The target is a MerR family transcriptional regulator from Micrococcaceae.

Target sequence: MSIQIENLTPSDLDQLVSTVDAAAAAGVHPQTVRQWKARGKLDPSGLDKYNRPLYKLVDVLRTEKETRYRR

Starting minibinder: DEDSEDERERRRRKRILRLAYQQLKDDLLDVVEAAKAVESSGSAVRIRYYRRAKARALRALRRFRKLYRASGEDISDRTYNLIRRIASKLQ

Predicted structure:
């Protein structure tokens, strides 16, 4: 059975992640993610059951790429 | 002096691994944006670009995995589990 590359869908990277997981995926410190939120560069797409922000993974990666050379 | 050269080589391998991960992140982002473009309009041009973006992301993933295995570095469990999760979707 061969593994097909076309199995990746847009929803695979729409998953919501915590601030700590966002930081890990982006390769930055969690405080950087908090600063992105505070500065309006990254908007939460949801809240967890304790009202903490959740982010789409794609938004995290986009924000990291857009800010990479200004930090 | 061999210790100094070993340390320089370790730093070089870490830098290469970081750059490979950066390329992987960028290629994965391109896949998602290309997929959204196909959803908006399923034109042949957009579908071809999407297929090429997926191929680039898969090559970047394979390169990152190879470099990670060769590096002897410990990537945090959180980052590694995320990469493994994404990899299951590319394959």
């Amino acid at each position: 059975m061969s593994i097909q590359i076309e199995n990746l869908t847009p929803s695979d990277l729409d998953q919501l992640v915590s601030t700590v997981d966002a930081a890990a995926a982006a390769g930055v410190h969690p405080q950087t993610v908090r600063q992105w939120k505070a500065r309006g560069k990254l908007d939460p797409s949801g809240l967890d059951k304790y009202n903490r922000p959740l982010y789409k993974l794609v938004d995290v990666l986009r924000t990291e790429k857009e800010t990479r050379y200004r930090r | 002096d061999e210790d100094s050269e070993d340390e320089r080589e370790r730093r070089r391998r870490k830098r290469i691994l970081r750059l490979a991960y950066q390329q992987l992140k960028d290629d994965l982002l391109d896949v998602v944006e290309a997929a959204k473009a196909v959803e908006s309009s399923g034109s042949a041009v957009r579908i071809r670009y999407y297929r090429r973006a997926k191929a680039r992301a898969l090559r970047a993933l394979r390169r990152f995995r190879k470099l990670y295995r060769a590096s002897g570095e410990d990537i945090s469990d959180r980052t590694y589990n995320l990469i493994r999760r994404i990899a299951s979707k590319l394959q």

Every structure and binding outcome here is a computed prediction rather than a measurement.

## Mutant 1

The binder swaps are K to R at position 25 and T to A at position 79. K25 touches target A26 and L61 and pairs with E64, while T79 hydrogen-bonds to the backbone of target A24.

Following these swaps, the binder is predicted to bind more tightly, and it becomes the current lead. R25 keeps the salt bridge and A79 rests against A24. Two hydrogen bonds to the target backbone disappear, so the contacts don't readily explain the gain.

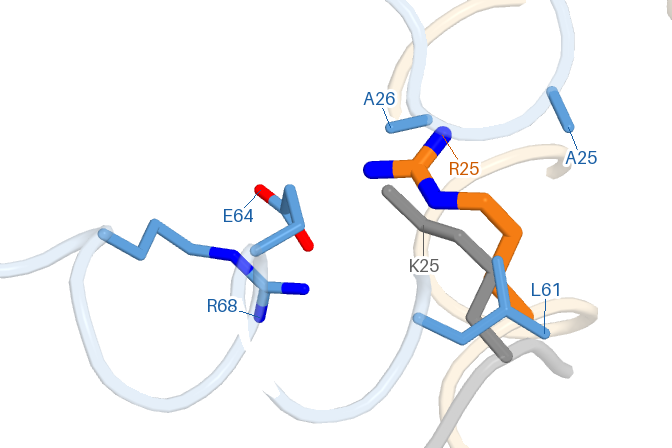
K to R at position 25, with the old side chain gray, the new one orange, and target A26, L61 and E64 blue. The close-ups each come from a single predicted structure, whose polar contacts are dashed; the discussion ignores those that don't recur across predictions.

## Mutant 2

Change: D to K at position 26 and K to R at position 89, whose original residues form salt bridges with target R68 and D12, respectively.

Predicted effect on the binder's hold: far looser. No reliable pose emerges. K26 may be repelled by target K65 and R68, though neither swap is tested alone.

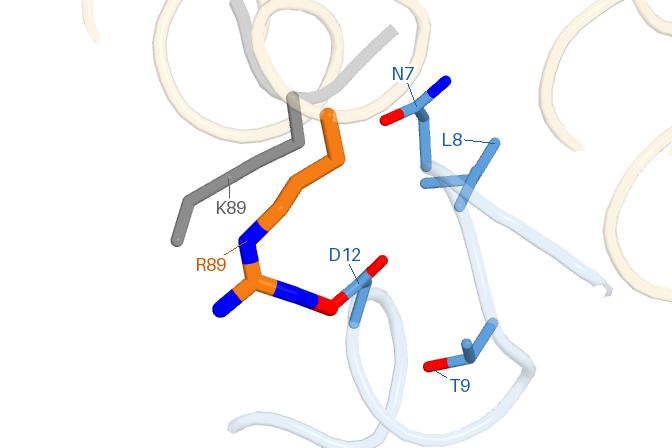
K to R at position 89, near target L8 and D12.

## Mutant 3

Next come Y to I at position 21 and Q to L at position 22. Y21 lies against target A25 and hydrogen-bonds to its backbone, and Q22 touches target R68.

This binder should bind far less avidly than the current lead. Its placement is uncertain, perhaps because neither new side chain can hydrogen-bond.

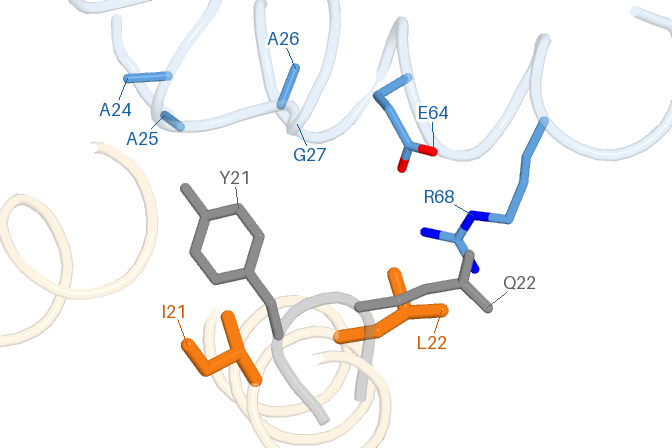
Y to I at position 21 and Q to L at position 22, near target A25 and R68.

## Mutant 4

Y to I at position 21 now accompanies A to M at position 79. The old residues contact target A25 and A24, respectively.

There is reason to expect much weaker binding than the current lead's. I21 finds no stable partner, M79 only grazes the target, and the binder shifts, losing its salt bridge to target D12. Removing the tyrosine may cost it an anchor.

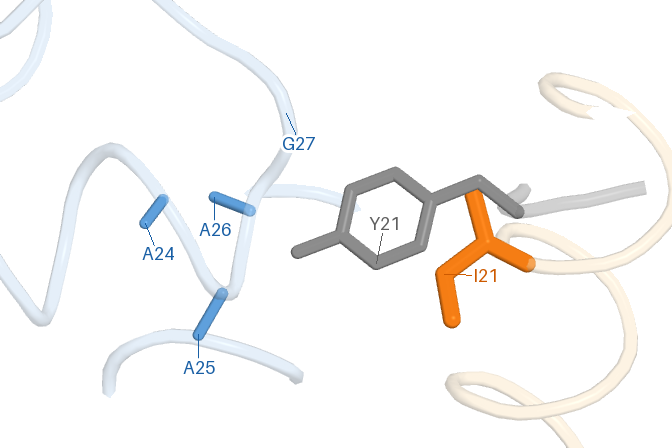
Y to I at position 21, beside target A24 through G27.

## Mutant 5

The swaps are Q to F at position 22 and D to E at position 26. Both old residues contact target R68, and D26 also leans on target K65.

Judged against the current lead, the modelled hold is far looser, with no dependable pose. Charge is conserved, so the extra bulk or length may be responsible.

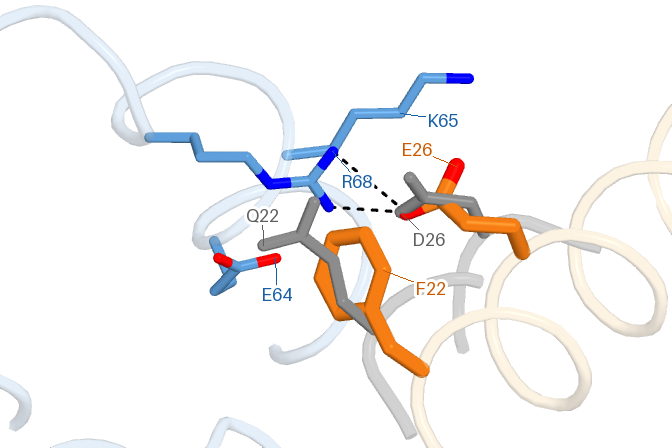
Q to F at position 22 and D to E at position 26, near target K65 and R68.

## Mutant 6

This mutant has Q to E at position 22 and E to Y at position 39. Q22 touches target R68, while E39 has no consistent partner.

Swap these in and the binder is predicted to bind much like the current lead, which stays. E22 forms a salt bridge with R68, and Y39 meets target P10. Repulsion between E22 and target E64 may offset those gains.

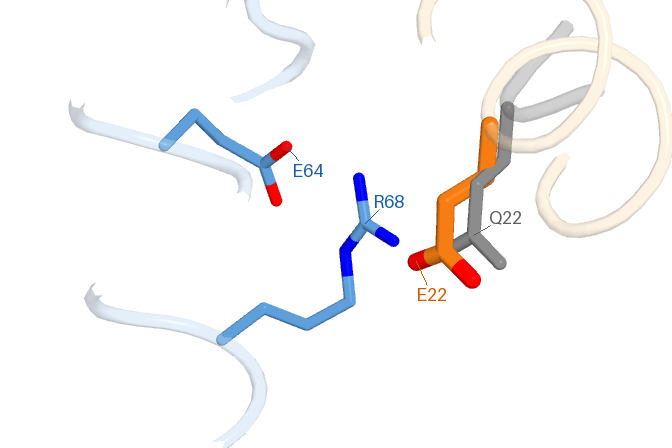
Q to E at position 22, near target E64 and R68.

## Mutant 7

Y to Q at position 21 and K to L at position 89 replace the partners of target A25 and D12.

Following these swaps, the binder is expected to bind less tightly than the current lead. Q21 hydrogen-bonds to the backbone of target A24 instead, and L89 touches D12 without a salt bridge. Losing either the ring or the charge pair could matter.

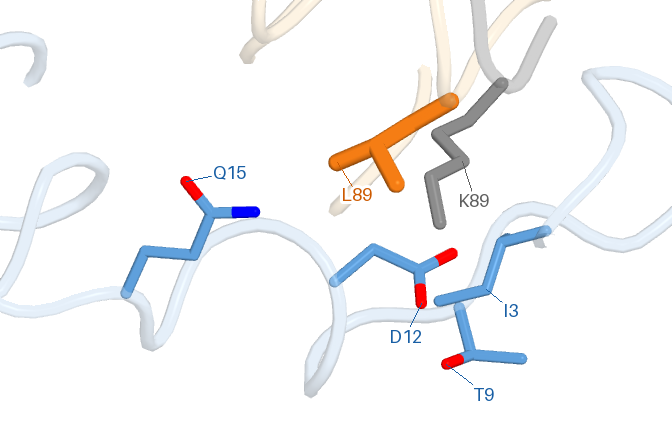
K to L at position 89, near target D12 and Q15.

## Mutant 8

Change: Y to R at position 21 and L to E at position 90. Y21 holds target A25, whereas L90 makes no lasting contact.

Computed effect on the hold: far looser than the current lead's. R21 fails to engage and E90 merely brushes target M1. The missing tyrosine is again a plausible cause.

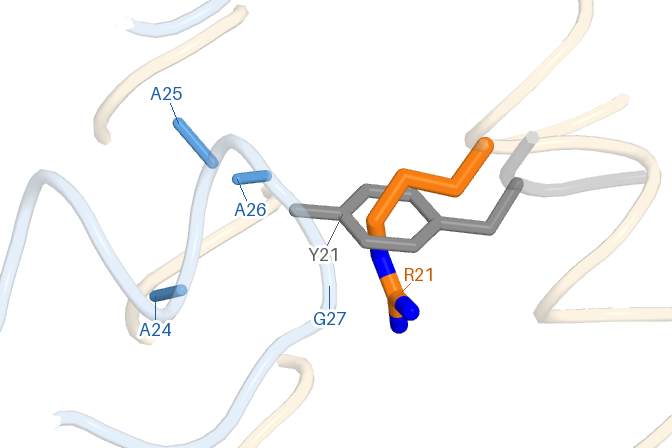
Y to R at position 21, beside target A24 through G27.

## Mutant 9

Here Y to L at position 21 joins R to L at position 51. Y21 sits on target A25, and R51 skims target E6.

This binder should bind much less avidly than the current lead. Neither leucine keeps a target contact, suggesting that hydrophobicity alone cannot replace the tyrosine.

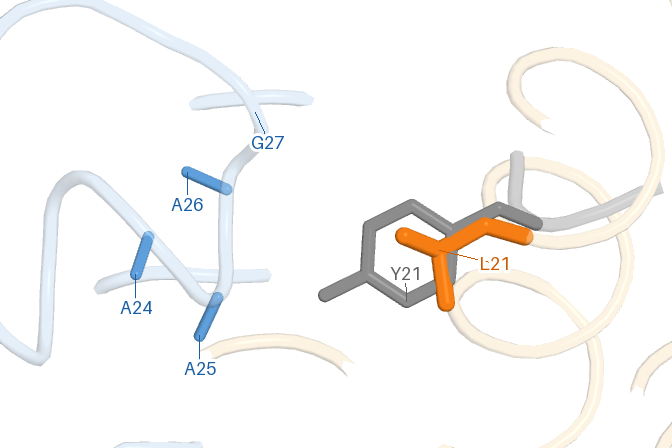
Y to L at position 21, beside target A24 through G27.

## Mutant 10

The swaps are D to M at position 26 and E to I at position 39. D26 pairs with target R68, and E39 lacks a regular partner.

There is reason to expect far weaker binding than the current lead's. No convincing pose appears, possibly because methionine cannot maintain the salt bridge.

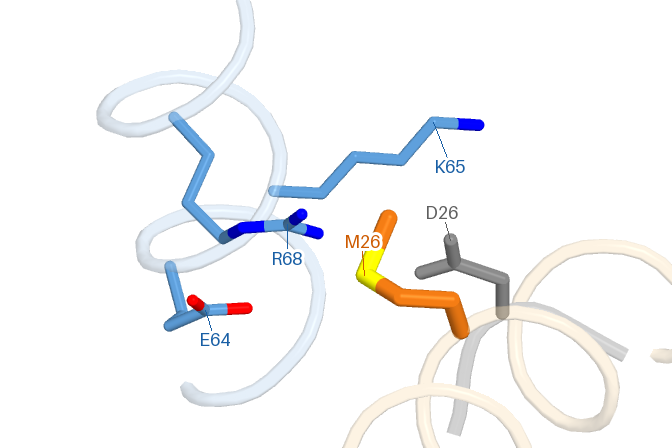
D to M at position 26, near target K65 and R68.

## Mutant 11

Q to N at position 22 comes with K to R at position 36. Q22 touches target R68, and K36 lies near the similarly charged target R62.

Judged against the current lead, the predicted hold is looser. N22 still touches R68, and R36 gains a salt bridge to target D14 while remaining near R62. These contacts leave the decline unexplained.

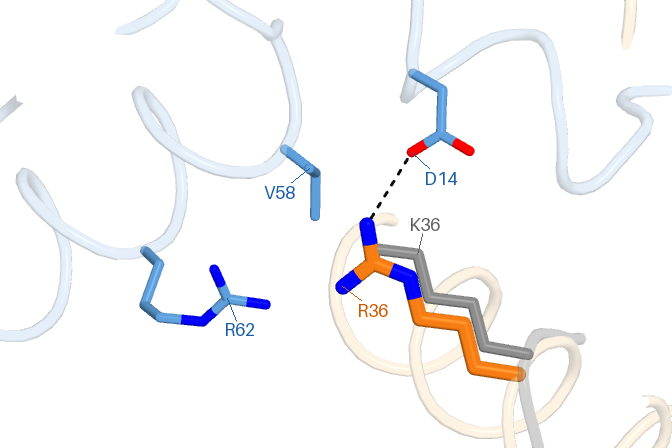
K to R at position 36, near target D14 and R62, with the old binder overlaid on the new pose.

## Mutant 12

This mutant has R to Y at position 25 and A to M at position 35. R25 contacts target A26, L61 and E64, while A35 has no settled contact.

Swap these in and the binder ends up weaker than the current lead in the prediction. Y25 loses A26 and trades the E64 salt bridge for a hydrogen bond. That may outweigh M35's new packing against target L8, T9 and P10.

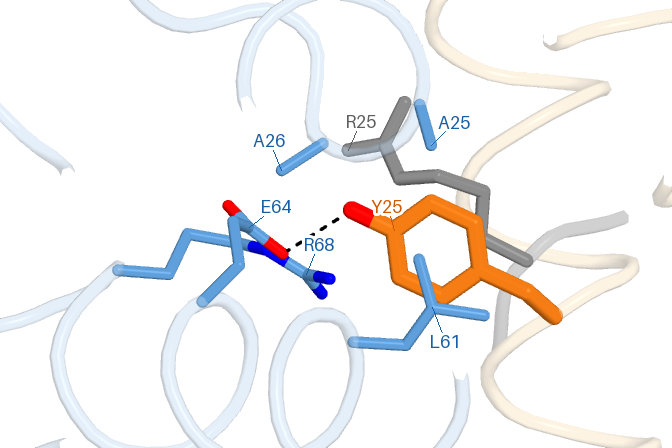
R to Y at position 25, near target A26, L61 and E64.

## Mutant 13

D to E at position 26 is paired with Y to R at position 50. D26 contacts target K65 and R68, and Y50 grazes target E6 and L8.

Following these swaps, the binder is predicted to bind far less tightly than the current lead. E26 keeps the R68 salt bridge, but R50 finds no partner and the pose shifts, separating binder K89 from target D12. Either the longer acid or the lost ring could disturb the fit.

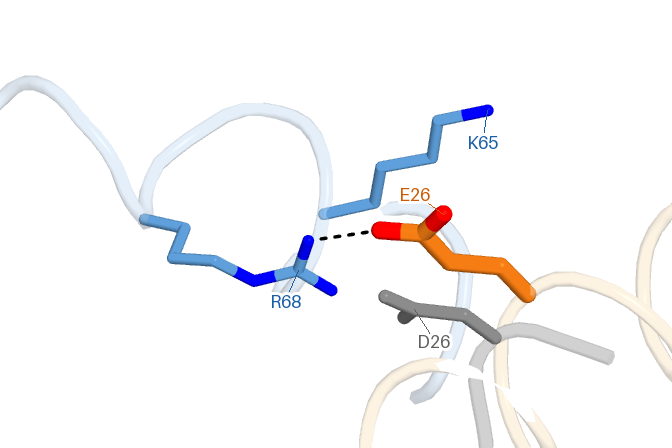
D to E at position 26, near target K65 and R68.

## Mutant 14

Change: K to R at position 54 and R to K at position 78. K54 brushes target E6 and N7, and R78 pairs with target D21.

Predicted effect on the hold: tighter, making this the current lead. R54 forms a salt bridge with E6, while K78 only just reaches D21. The new charge pair, along with extra packing from the binder's third helix, probably helps.

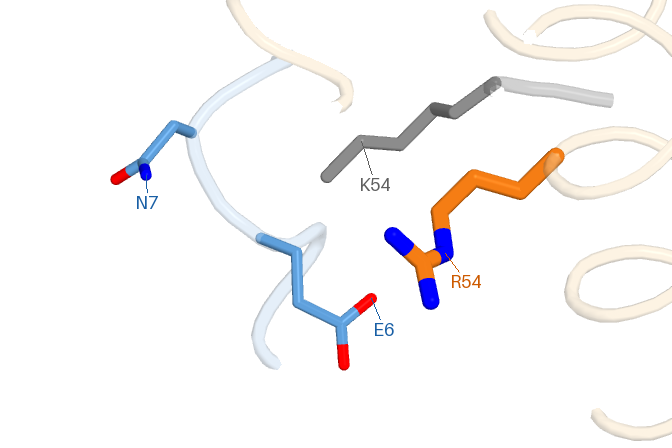
K to R at position 54, near target E6 and N7.

## Mutant 15

The swaps are L to R at position 82 and K to Q at position 89. L82 touches target Q15 and L57, and K89 touches target N7 and L8 and pairs with D12.

This binder should bind far more avidly than the current lead, and it takes over. R82 hydrogen-bonds to Q15 and forms a salt bridge with target D21, while Q89 hydrogen-bonds to D12. The pose shifts, and binder D30 pairs with target K65. This polar network likely contributes, though neither swap can claim sole credit.

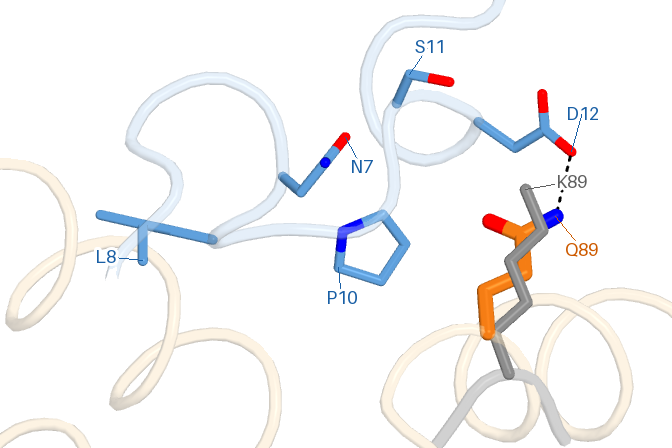
K to Q at position 89, near target P10 and D12.

## Mutant 16

Y to L at position 21 accompanies R to V at position 25. Both old residues hydrogen-bond to the backbone of target A25, and R25 also holds target A26, L61 and E64.

There is reason to expect much weaker binding than the current lead's. No trustworthy pose remains, plausibly because neither replacement can make those polar contacts.

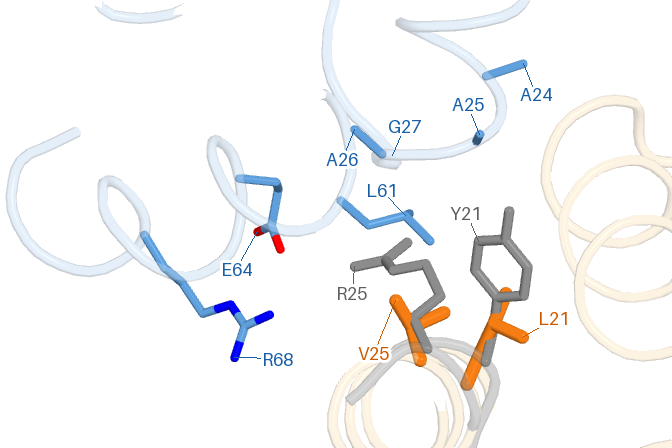
Y to L at position 21 and R to V at position 25, near target A25, A26 and E64.

## Mutant 17

This mutant has E to R at position 39 and Y to R at position 50. E39 skims target I5 and L8, while Y50 rests on L8 and hydrogen-bonds to its backbone.

Judged against the current lead, the modelled hold is far looser. The binder docks differently, with R39 on target P10 and R50 disengaged. Losing the tyrosine's grip is a likely reason.

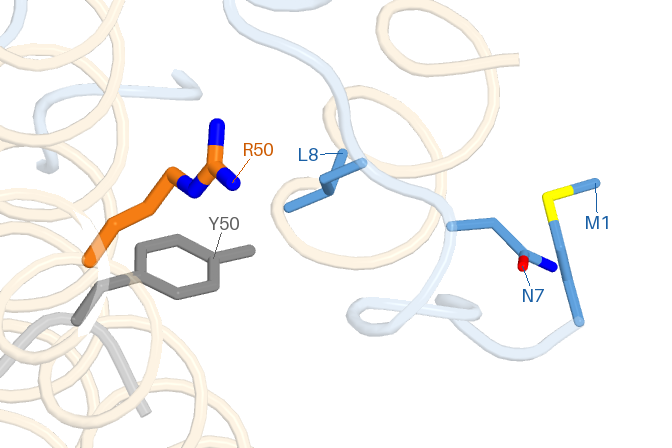
Y to R at position 50, near target N7 and L8.

## What this target wants

The best design is mutant 15, which also carries the swaps from mutants 1 and 14. It is predicted to bind far better than the starting binder, with a confidently modelled interface.

Final sequence: DEDSEDERERRRRKRILRLAYQQLRDDLLDVVEAAKAVESSGSAVRIRYYRRARARALRALRRFRKLYRASGEDISDKAYNRIRRIASQLQ

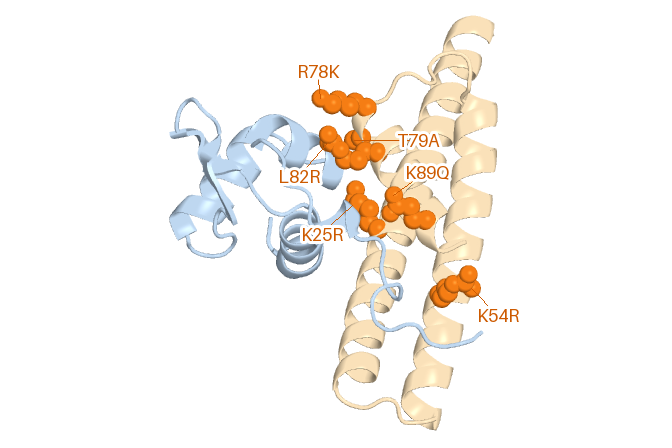
The final complex, with the target pale blue, the binder pale orange and the changed side chains as orange spheres.

On the binder's first helix, the predictions favor tyrosine at 21 against target A25, arginine at 25 reaching the target backbone and E64, and a short acid at 26 facing target R68. Glutamine suits position 22, where glutamate also appears tolerable.

On the second helix, they favor tyrosine at 50 against target L8. Arginine at 54 arrives with a predicted gain, but its salt bridge is absent from the final interface. On the third helix, the favored set is K78 and R82 facing target D21, a small A79 against target A24, and Q89 hydrogen-bonding to target D12.

The predictions argue against replacing binder Y21, D26 or Y50, or removing the positive charge at 25. Because the swaps all come in pairs, these preferences are inferences, best supported at positions 21 and 26, where several different replacements all accompany weaker predicted binding.